Scientist: The target is a Pseudomonas lipoprotein, possibly just one domain of it: MTESKHWTATQTDTLLRVEATVTVANPGVTPLLVPSRIQDKSSNLNLDLVLEQEDGIHLAVMTDKPVVFEKDFGYPVRLVVVLHDGKAIETLRVNAQH

The starting binder is an antibody Fv: VH: EVQLLESGGGLVQPGGSLRLSCAASGFTFSYAVMSWVRQAPGKGLEWVSAIFWYDGSTYYADSVKGRFTISRDNSKNTLYLQMNSLRAEDTAVYYCAKGIGNLMAFGFWGQGTLVTVSS VL: DIQMTQSPSSLSASVGDRVTITCRASQSNSIFYNWYQQKPGKAPKLLIYALNWLQSGVPSRFSGSGSGTDFTLTISSLQPEDFATYYCQQKHRQRVTFGQGTKVEIK

Folding the sequences together gives this model.
């Protein structure tokens, strides 16, 4: 149901930036990327894609919206796994830059 | 290297107006949320308003809705708060804050600018 | 409207003590709970976001936890630089509410 595209993950020095475009069911939906509560013990990062619906009546018009996650890490992040409703929807190799 | 610098505070009479500015630098963002948060002297933090950079959508606390307008100028990388119909309870230090990406978790703050509303 | 009740409003503690500060939200929210530290005359500093994630540069003695409407900030071993006022914050549908604050003082 929820589609996403143009995923990128880049770490410049210590700063990790993960970006994408998310197609949401109506303009009242806001996509957010937050760290998952449970992380594995590797250099991987798990993020949750959360969709937050505003109250009221919204036209059922599929809308593309951007989402961004940023955080400094003191180590190279190798993979980012994006989860939605507990299911992995993307696995991204982090592009290291300096 | 994110830097936020507020300006435009001062003394104003009730019913008056002020425009606050926040000059932002040191980051590249497309979809950040920017916010104003205020703190009355000796009191806690109170969220005022937010704007999402990419689509310009705006949100306000009930205490300021209809009186305050948040806006931005992308060519100047500057956030604004237009404050009209000011009241004594609006007296506060006003902080400019930047969210982590488009989250409303404010990882970066300016030093604040004081607004005093007094007869 | 979401109400945030932070407790205690103040506490006295010694260096080395374990300190716990609690916030209760009037409505449940999934993961949009944040914690800030503020020292006199300074802007607030984000400590923890998304319930339990440390912001970069924040010491590991700070931790966040909680479920439902109750969530906590814990300082496992209080240090001299930790005497400050702490605020919880919830986000719900692009609106933000702060708790009233907890002043942590040296005993």
């Amino acid at each position: 149901m929820t589609e996403s595209k143009h995923w990128t993950a880049t770490q410049t020095d210590t700063l990790l930036r993960v970006e994408a475009t998310v197609t949401v069911a109506n303009p009242g939906v806001t996509p957010l990327l937050v760290p998952s509560r449970i992380q594995d013990k590797s250099s991987n990062l798990n993020l949750d894609l959360v969709l937050e619906q505003e109250d009221g009546i919204h036209l059922a018009v599929m809308t593309d919206k951007p989402v961004v996650f940023e955080k400094d890490f003191g180590y190279p992040v190798r993979l980012v796994v994006v989860l939605h409703d507990g299911k992995a929807i993307e696995t991204l190799r982090v592009n290291a830059q300096h | 290297e994110v830097q936020l610098l507020e300006s435009g505070g001062g003394l104003v009479q009730p019913g008056g107006s002020l425009r606050l500015s926040c000059a932002a630098s040191g980051f590249t963002f497309s979809y950040a949320v920017m916010s104003w948060v205020r703190q009355a002297p000796g009191k806690g933090l109170e969220w005022v308003s937010a704007i999402f950079w990419y689509d310009g959508s705006t949100y306000y606390a009930d205490s300021v809705k209809g009186r305050f307008t948040i806006s931005r100028d992308n060519s100047k990388n500057t956030l604004y708060l237009q404050m009209n119909s000011l009241r004594a309870e609006d007296t506060a230090v006003y902080y400019c804050a930047k969210g982590i990406g488009n989250l409303m978790a404010f990882g970066f703050w300016g030093q604040g600018t004081l607004v005093t509303v007094s007869s | 409207d979401i109400q945030m009740t932070q407790s205690p409003s103040s506490l006295s503690a010694s260096v080395g003590d374990r300190v716990t500060i609690t916030c209760r939200a009037s409505q449940s929210n999934s993961i949009f709970y944040n914690w800030y530290q503020q020292k006199p005359g300074k802007a607030p500093k984000l400590l923890i976001y998304a319930l339990n994630w440390l912001q970069s540069g924040v010491p590991s003695r700070f931790s966040g936890s909680g479920s439902g409407t109750d969530f906590t900030l814990t300082i496992s071993s209080l240090q001299p630089e930790d005497f400050a006022t702490y605020y919880c914050q919830q986000k719900h549908r692009q609106r933000v509410t702060f708790g009233q604050g907890t002043k942590v003082e040296i005993k």

Where do they meet?

Colleague: Numbering sequentially along each chain, the antibody covers a nonpolar patch on the target's strands, made of Leu32, Val34 and Pro35. It also reaches the target's acidic Glu52, Glu54, Asp55 and Glu70 and basic Arg37, Lys65 and Lys71. All structures and binding effects here are computed, and only experiments could confirm them.

Scientist: What happens with methionine in place of heavy-chain Tyr54 and leucine in place of light-chain Lys91?

Colleague: The tyrosine rests on target Lys65 and Pro66, and the lysine forms a salt bridge with target Glu52. This design scores far below the start, which remains our baseline. No reliable binding arrangement emerges, so the contacts cannot say which substitution is responsible.

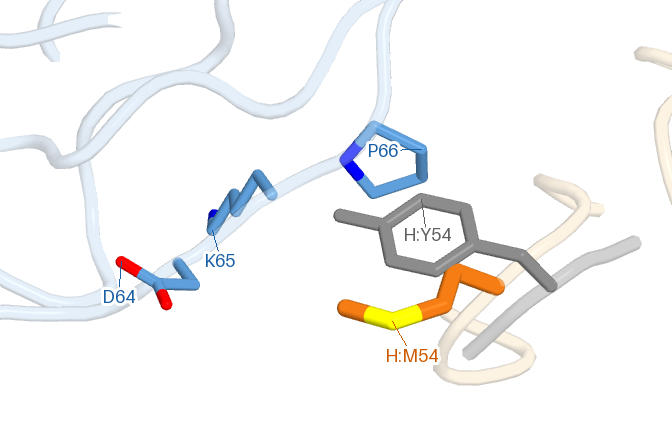
Methionine in place of heavy-chain Tyr54 is overlaid on the earlier pose, with the old side chain gray, the new one orange, and target Asp64, Lys65 and Pro66 blue. Throughout, dashed lines are the polar contacts of just the one model drawn; the discussion ignores those that don't recur across predictions.

Scientist: And lysine in place of heavy-chain Ile100?

Colleague: The isoleucine only grazes target Glu70. The modelled interaction gets weaker. The antibody sits differently, with the lysine hydrogen-bonding to target Thr30 and pairing with Glu54. Those new bonds apparently do not make up for leaving the original arrangement.

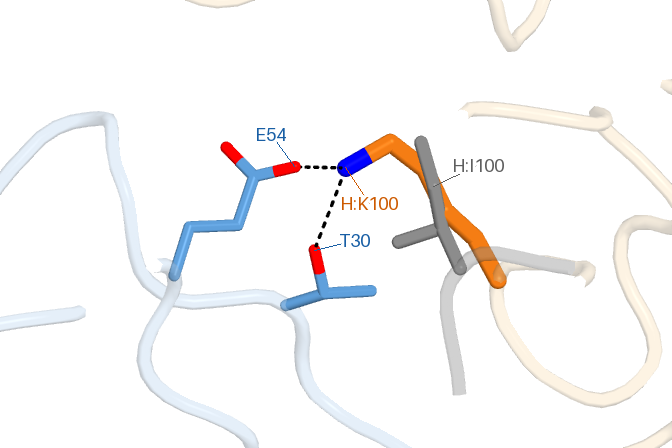
Lysine in place of heavy-chain Ile100 appears by target Thr30 and Glu54, with the old binder overlaid on the new pose.

Scientist: What about glycine in place of heavy-chain Asp55, with tyrosine in place of light-chain Arg93?

Colleague: The aspartate has no lasting contact, while the arginine pairs with the target's own Asp55 and hydrogen-bonds through its backbone to target Glu52. The design scores above the baseline and replaces it. Tyrosine keeps the backbone bond and lies against target Glu54, and glycine stays out of contact. Heavy-chain Trp53 gains target Val68, though some contacts elsewhere lapse. Neither substitution can be credited alone.

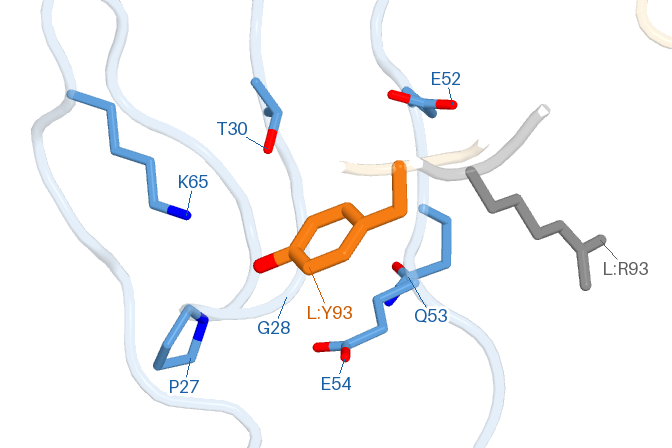
Tyrosine in place of light-chain Arg93 is shown with target Glu52, Gln53 and Glu54.

Scientist: From there, how does serine in place of light-chain Lys91 fare?

Colleague: The lysine touches target Leu32 and pairs with Glu52. With serine, the modelled interaction gets weaker. It hardly reaches Glu52, and the heavy chain's third loop loses contacts with target Glu70. Lysine's length and charge probably both matter.

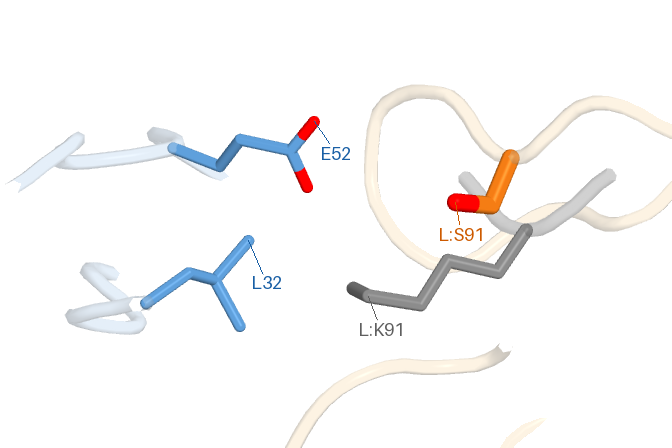
Serine in place of light-chain Lys91 is drawn with target Leu32 and Glu52.

Scientist: And lysine in place of heavy-chain Ile100 on this baseline?

Colleague: Here the isoleucine sits against target Glu70. The design scores far below the baseline and has no dependable pose. A nearby acid does not guarantee a salt bridge, and this spot may need compact, nonpolar packing.

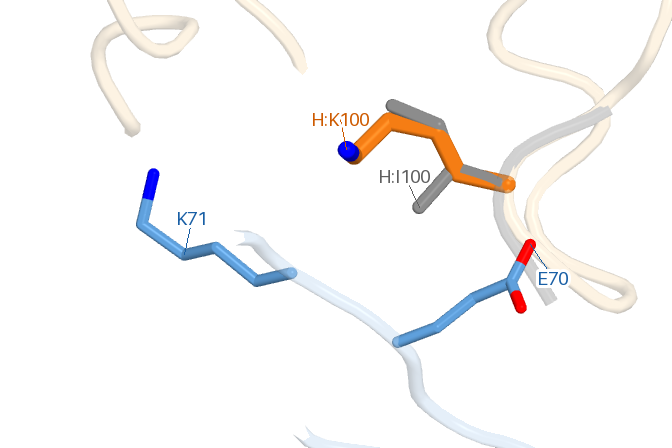
Lysine in place of heavy-chain Ile100 is overlaid on the earlier pose near target Glu70 and Lys71.

Scientist: Suppose the heavy chain has valine in place of Trp53 and tyrosine in place of Gly101?

Colleague: The tryptophan covers target Pro66 and Val68, and the glycine's backbone hydrogen-bonds to target Glu70. The modelled interaction gets much weaker, and the antibody cannot be placed with confidence. Losing a broad ring, crowding the glycine's position, or both could explain it.

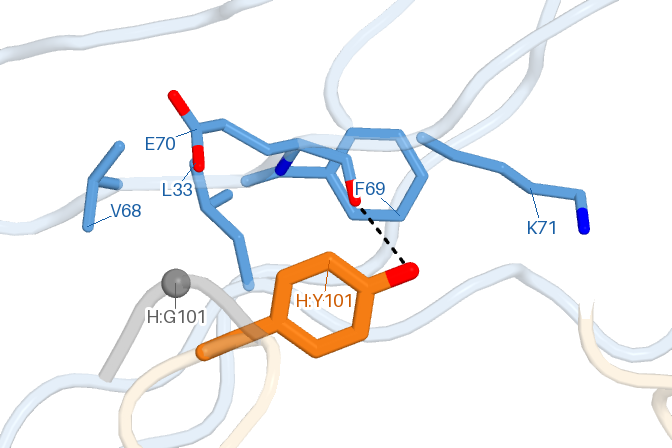
Tyrosine in place of heavy-chain Gly101 appears with target Val68, Phe69 and Glu70.

Scientist: What does glycine in place of heavy-chain Lys98 do?

Colleague: That lysine forms a salt bridge with target Glu70. The design scores far above the baseline and is carried forward. Glycine makes no steady contact, and some third-loop contacts disappear, but heavy-chain Thr28 and Tyr31 now hydrogen-bond to target Arg17 and Glu19, respectively. Removing a long side chain at the third loop's base may let the heavy chain settle so that its first loop engages.

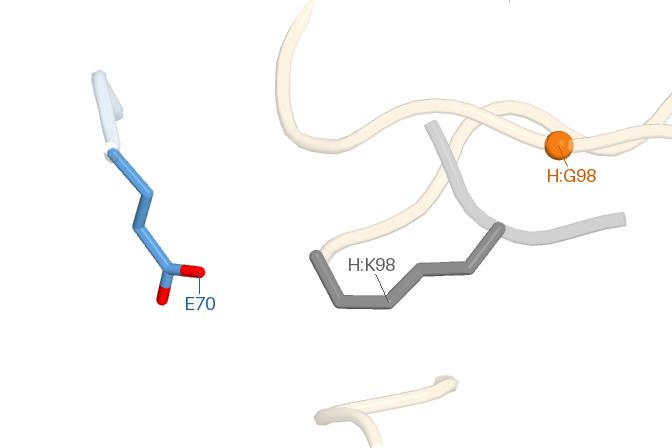
Glycine in place of heavy-chain Lys98 is shown with target Glu70.

Scientist: How about tyrosine in place of light-chain Lys91?

Colleague: The lysine still pairs with target Glu52. Tyrosine leaves the modelled interaction much weaker, with no convincing placement. A neutral ring cannot form that salt bridge and may also be too bulky.

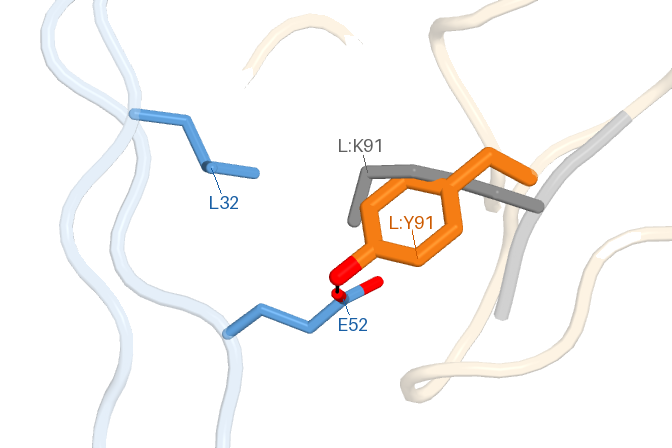
Tyrosine in place of light-chain Lys91 is drawn with target Leu32 and Glu52.

Scientist: In the light chain, what of serine in place of Asn52 and arginine in place of Tyr93?

Colleague: The asparagine brushes target Arg37. The tyrosine hydrogen-bonds to the backbone of target Gly28 and lies along Glu52, Gln53 and Glu54. The design scores about level, so the baseline stays. Serine has no steady partner, while arginine bonds to the backbone of target Gln53 and pairs with Asp55, plausibly an even trade.

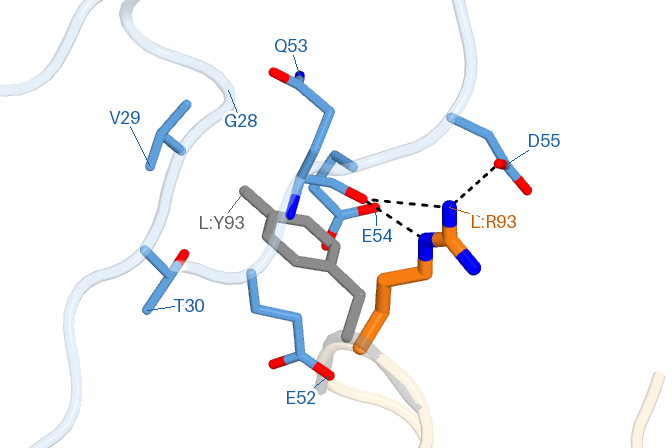
Arginine in place of light-chain Tyr93 appears with target Gly28 and Glu52 through Asp55.

Scientist: And valine in place of heavy-chain Tyr54, with lysine in place of light-chain Trp53?

Colleague: The tyrosine meets target Lys65 and Pro66, and the tryptophan spans target Pro35, Gln39, Leu45 and Lys71. This pair scores far below the baseline and yields no trustworthy structure. Both substitutions remove aromatic surface, a likely cost, but their shares cannot be separated.

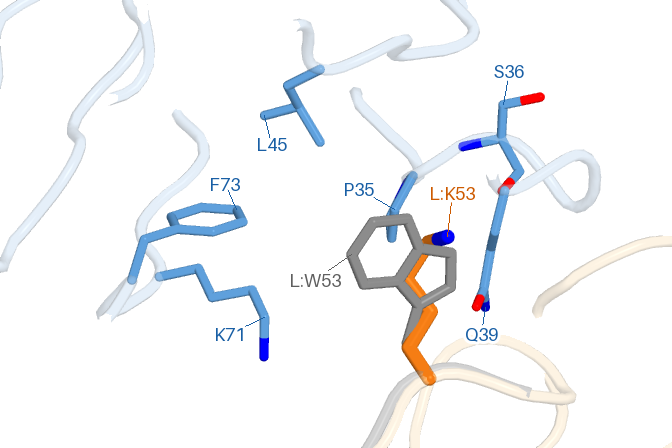
Lysine in place of light-chain Trp53 is overlaid on the earlier pose among target Pro35, Gln39, Leu45 and Lys71.

Scientist: What if the light chain takes lysine in place of Ser56 and glycine in place of Tyr93?

Colleague: The serine skims target Lys71 and Asp72, and the tyrosine engages target Gly28 and Glu52 through Glu54. The modelled interaction gets weaker. Lysine gains a salt bridge to Asp72, but glycine scarcely meets Glu52. The lost tyrosine contacts may outweigh the new charge pair.

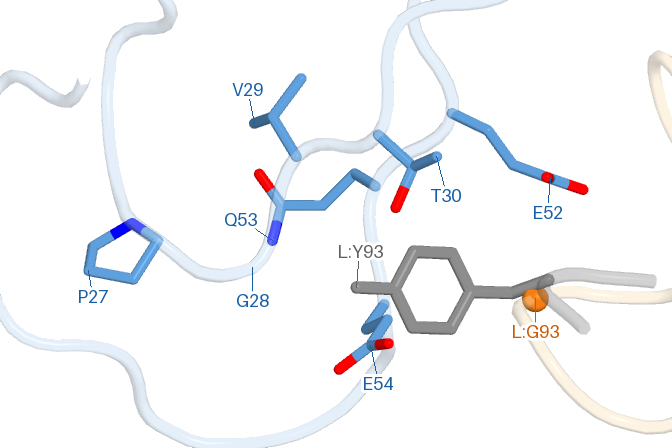
Glycine in place of light-chain Tyr93 is shown with target Gly28 and Glu52 through Glu54.

Scientist: What about proline in place of heavy-chain Gly107, with arginine in place of light-chain Tyr93?

Colleague: The glycine has no regular target contact, and the tyrosine sits as before. The modelled interaction is essentially unchanged, and neither substitution is kept. Proline also stays out of contact, while arginine again engages target Gln53 and Asp55, perhaps making up for the missing ring.

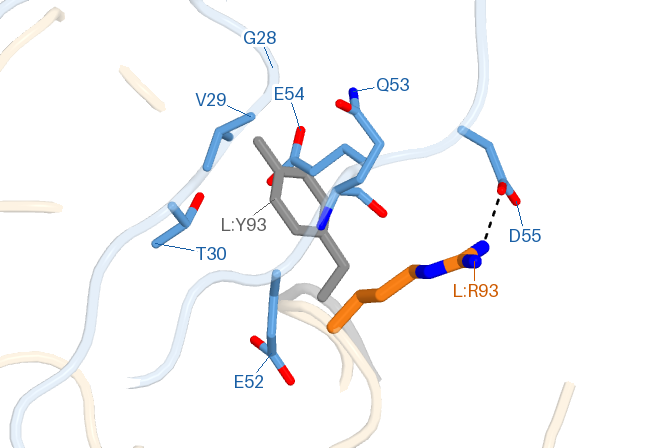
Arginine in place of light-chain Tyr93 is drawn with target Gln53, Glu54 and Asp55.

Scientist: And threonine in place of heavy-chain Val33, also with arginine in place of light-chain Tyr93?

Colleague: The valine lacks a steady contact, and the tyrosine still lies along target Glu52 through Glu54. Scoring above the baseline, this design takes its place. Arginine engages target Gln53, Glu54 and Asp55, heavy-chain Tyr59 gains a hydrogen bond to Glu54, and light-chain Phe32 reaches target Val34. Threonine has no steady contact itself. The level results with arginine hint that threonine helps indirectly, but no design isolates it.

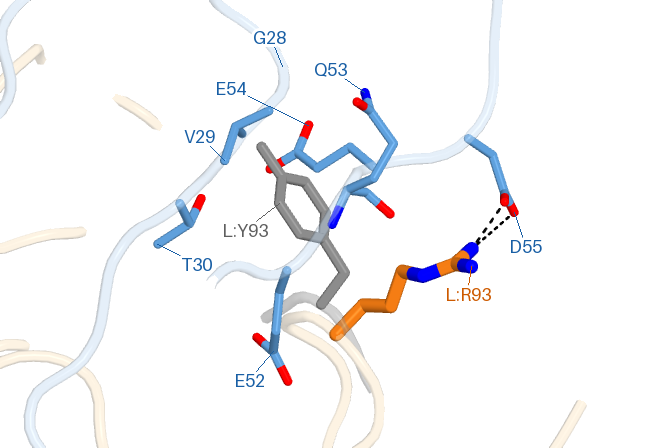
Arginine in place of light-chain Tyr93 appears with target Thr30 and Glu52 through Asp55.

Scientist: How do valine in place of heavy-chain Gly101 and methionine in place of light-chain Lys91 fare?

Colleague: The glycine just brushes target Val68, and the lysine pairs with target Glu52. The modelled interaction gets much weaker. Valine presses against target Val68 and Glu70, methionine merely grazes target Leu32, and the heavy-chain bonds to target Arg17 and Glu19 vanish. Lost charge is a plausible cause, though valine's bulk may also shift the heavy chain.

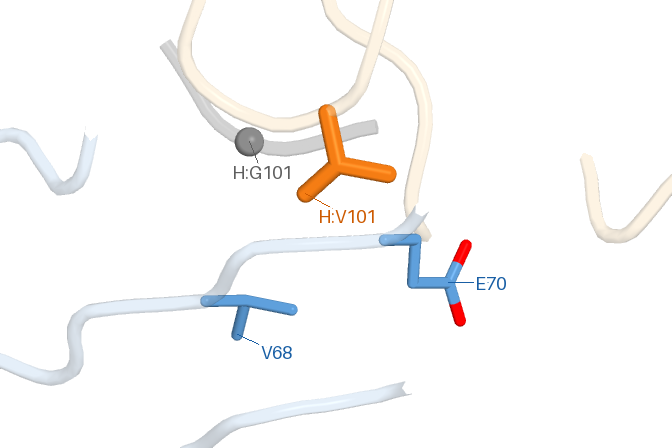
Valine in place of heavy-chain Gly101 is shown with target Val68 and Glu70.

Scientist: What does aspartate in place of heavy-chain Tyr54 do?

Colleague: The ring rests on target Lys65 and Pro66. The design scores below the baseline. Aspartate keeps only Pro66 and forms no salt bridge with Lys65, suggesting that this lysine serves better as a packing surface than as a charge partner.

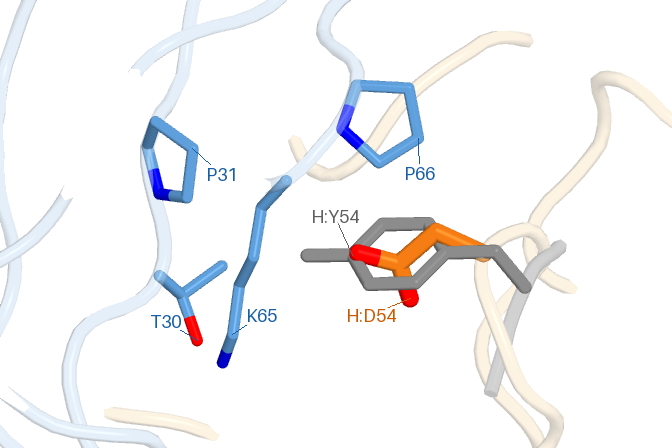
Aspartate in place of heavy-chain Tyr54 is drawn with target Lys65 and Pro66.

Scientist: And isoleucine in place of heavy-chain Trp53?

Colleague: The tryptophan stretches over target Pro66, Val67 and Val68. With isoleucine, the modelled interaction gets weaker. It reaches only Pro66, and neighbouring heavy-chain Tyr54 loses target Lys65. Being nonpolar seems insufficient without the ring's breadth.

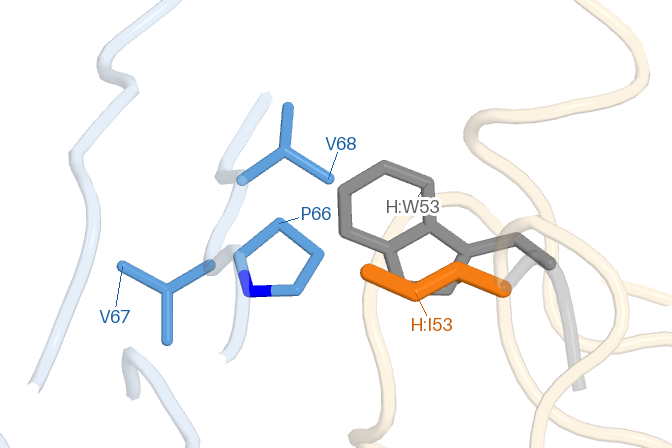
Isoleucine in place of heavy-chain Trp53 appears with target Pro66, Val67 and Val68.

Scientist: Which design comes out best overall?

Colleague: The one whose heavy chain has threonine in place of Val33 and glycines in place of Asp55 and Lys98, with light-chain Arg93 restored. It scores far above the start, with a confidently predicted interface: VH: EVQLLESGGGLVQPGGSLRLSCAASGFTFSYATMSWVRQAPGKGLEWVSAIFWYGGSTYYADSVKGRFTISRDNSKNTLYLQMNSLRAEDTAVYYCAGGIGNLMAFGFWGQGTLVTVSS VL: DIQMTQSPSSLSASVGDRVTITCRASQSNSIFYNWYQQKPGKAPKLLIYALNWLQSGVPSRFSGSGSGTDFTLTISSLQPEDFATYYCQQKHRQRVTFGQGTKVEIK

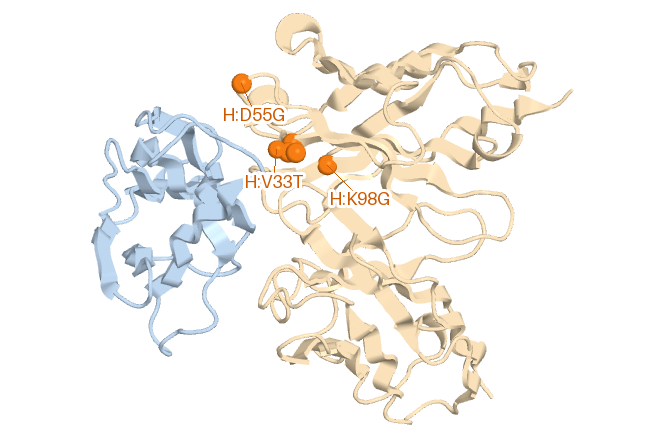
The whole final complex shows the target in pale blue, the binder in pale orange, and side chains that differ from the start as orange spheres.

Scientist: So what does this target want from a binder?

Colleague: The predictions favor broad aromatic side chains at heavy-chain 53 and 54, covering target Lys65 through Val68. Light-chain Trp53 appears to do similar work around target Pro35, though it is never changed alone. They favor a long, positive side chain at light-chain 91, facing target Glu52, since every design lacking that lysine scores lower. Light-chain 93 accepts arginine or tyrosine, both large enough to lie along target Glu54.

In the heavy chain, they favor isoleucine over lysine at 100, and glycine at 98, which seems to let Thr28 and Tyr31 reach target Arg17 and Glu19. Threonine at 33 and glycines at 55 and 101 rest only on paired substitutions. The predictions argue against shrinking the aromatic contacts, or adding a charge merely because an opposite one lies nearby on the target.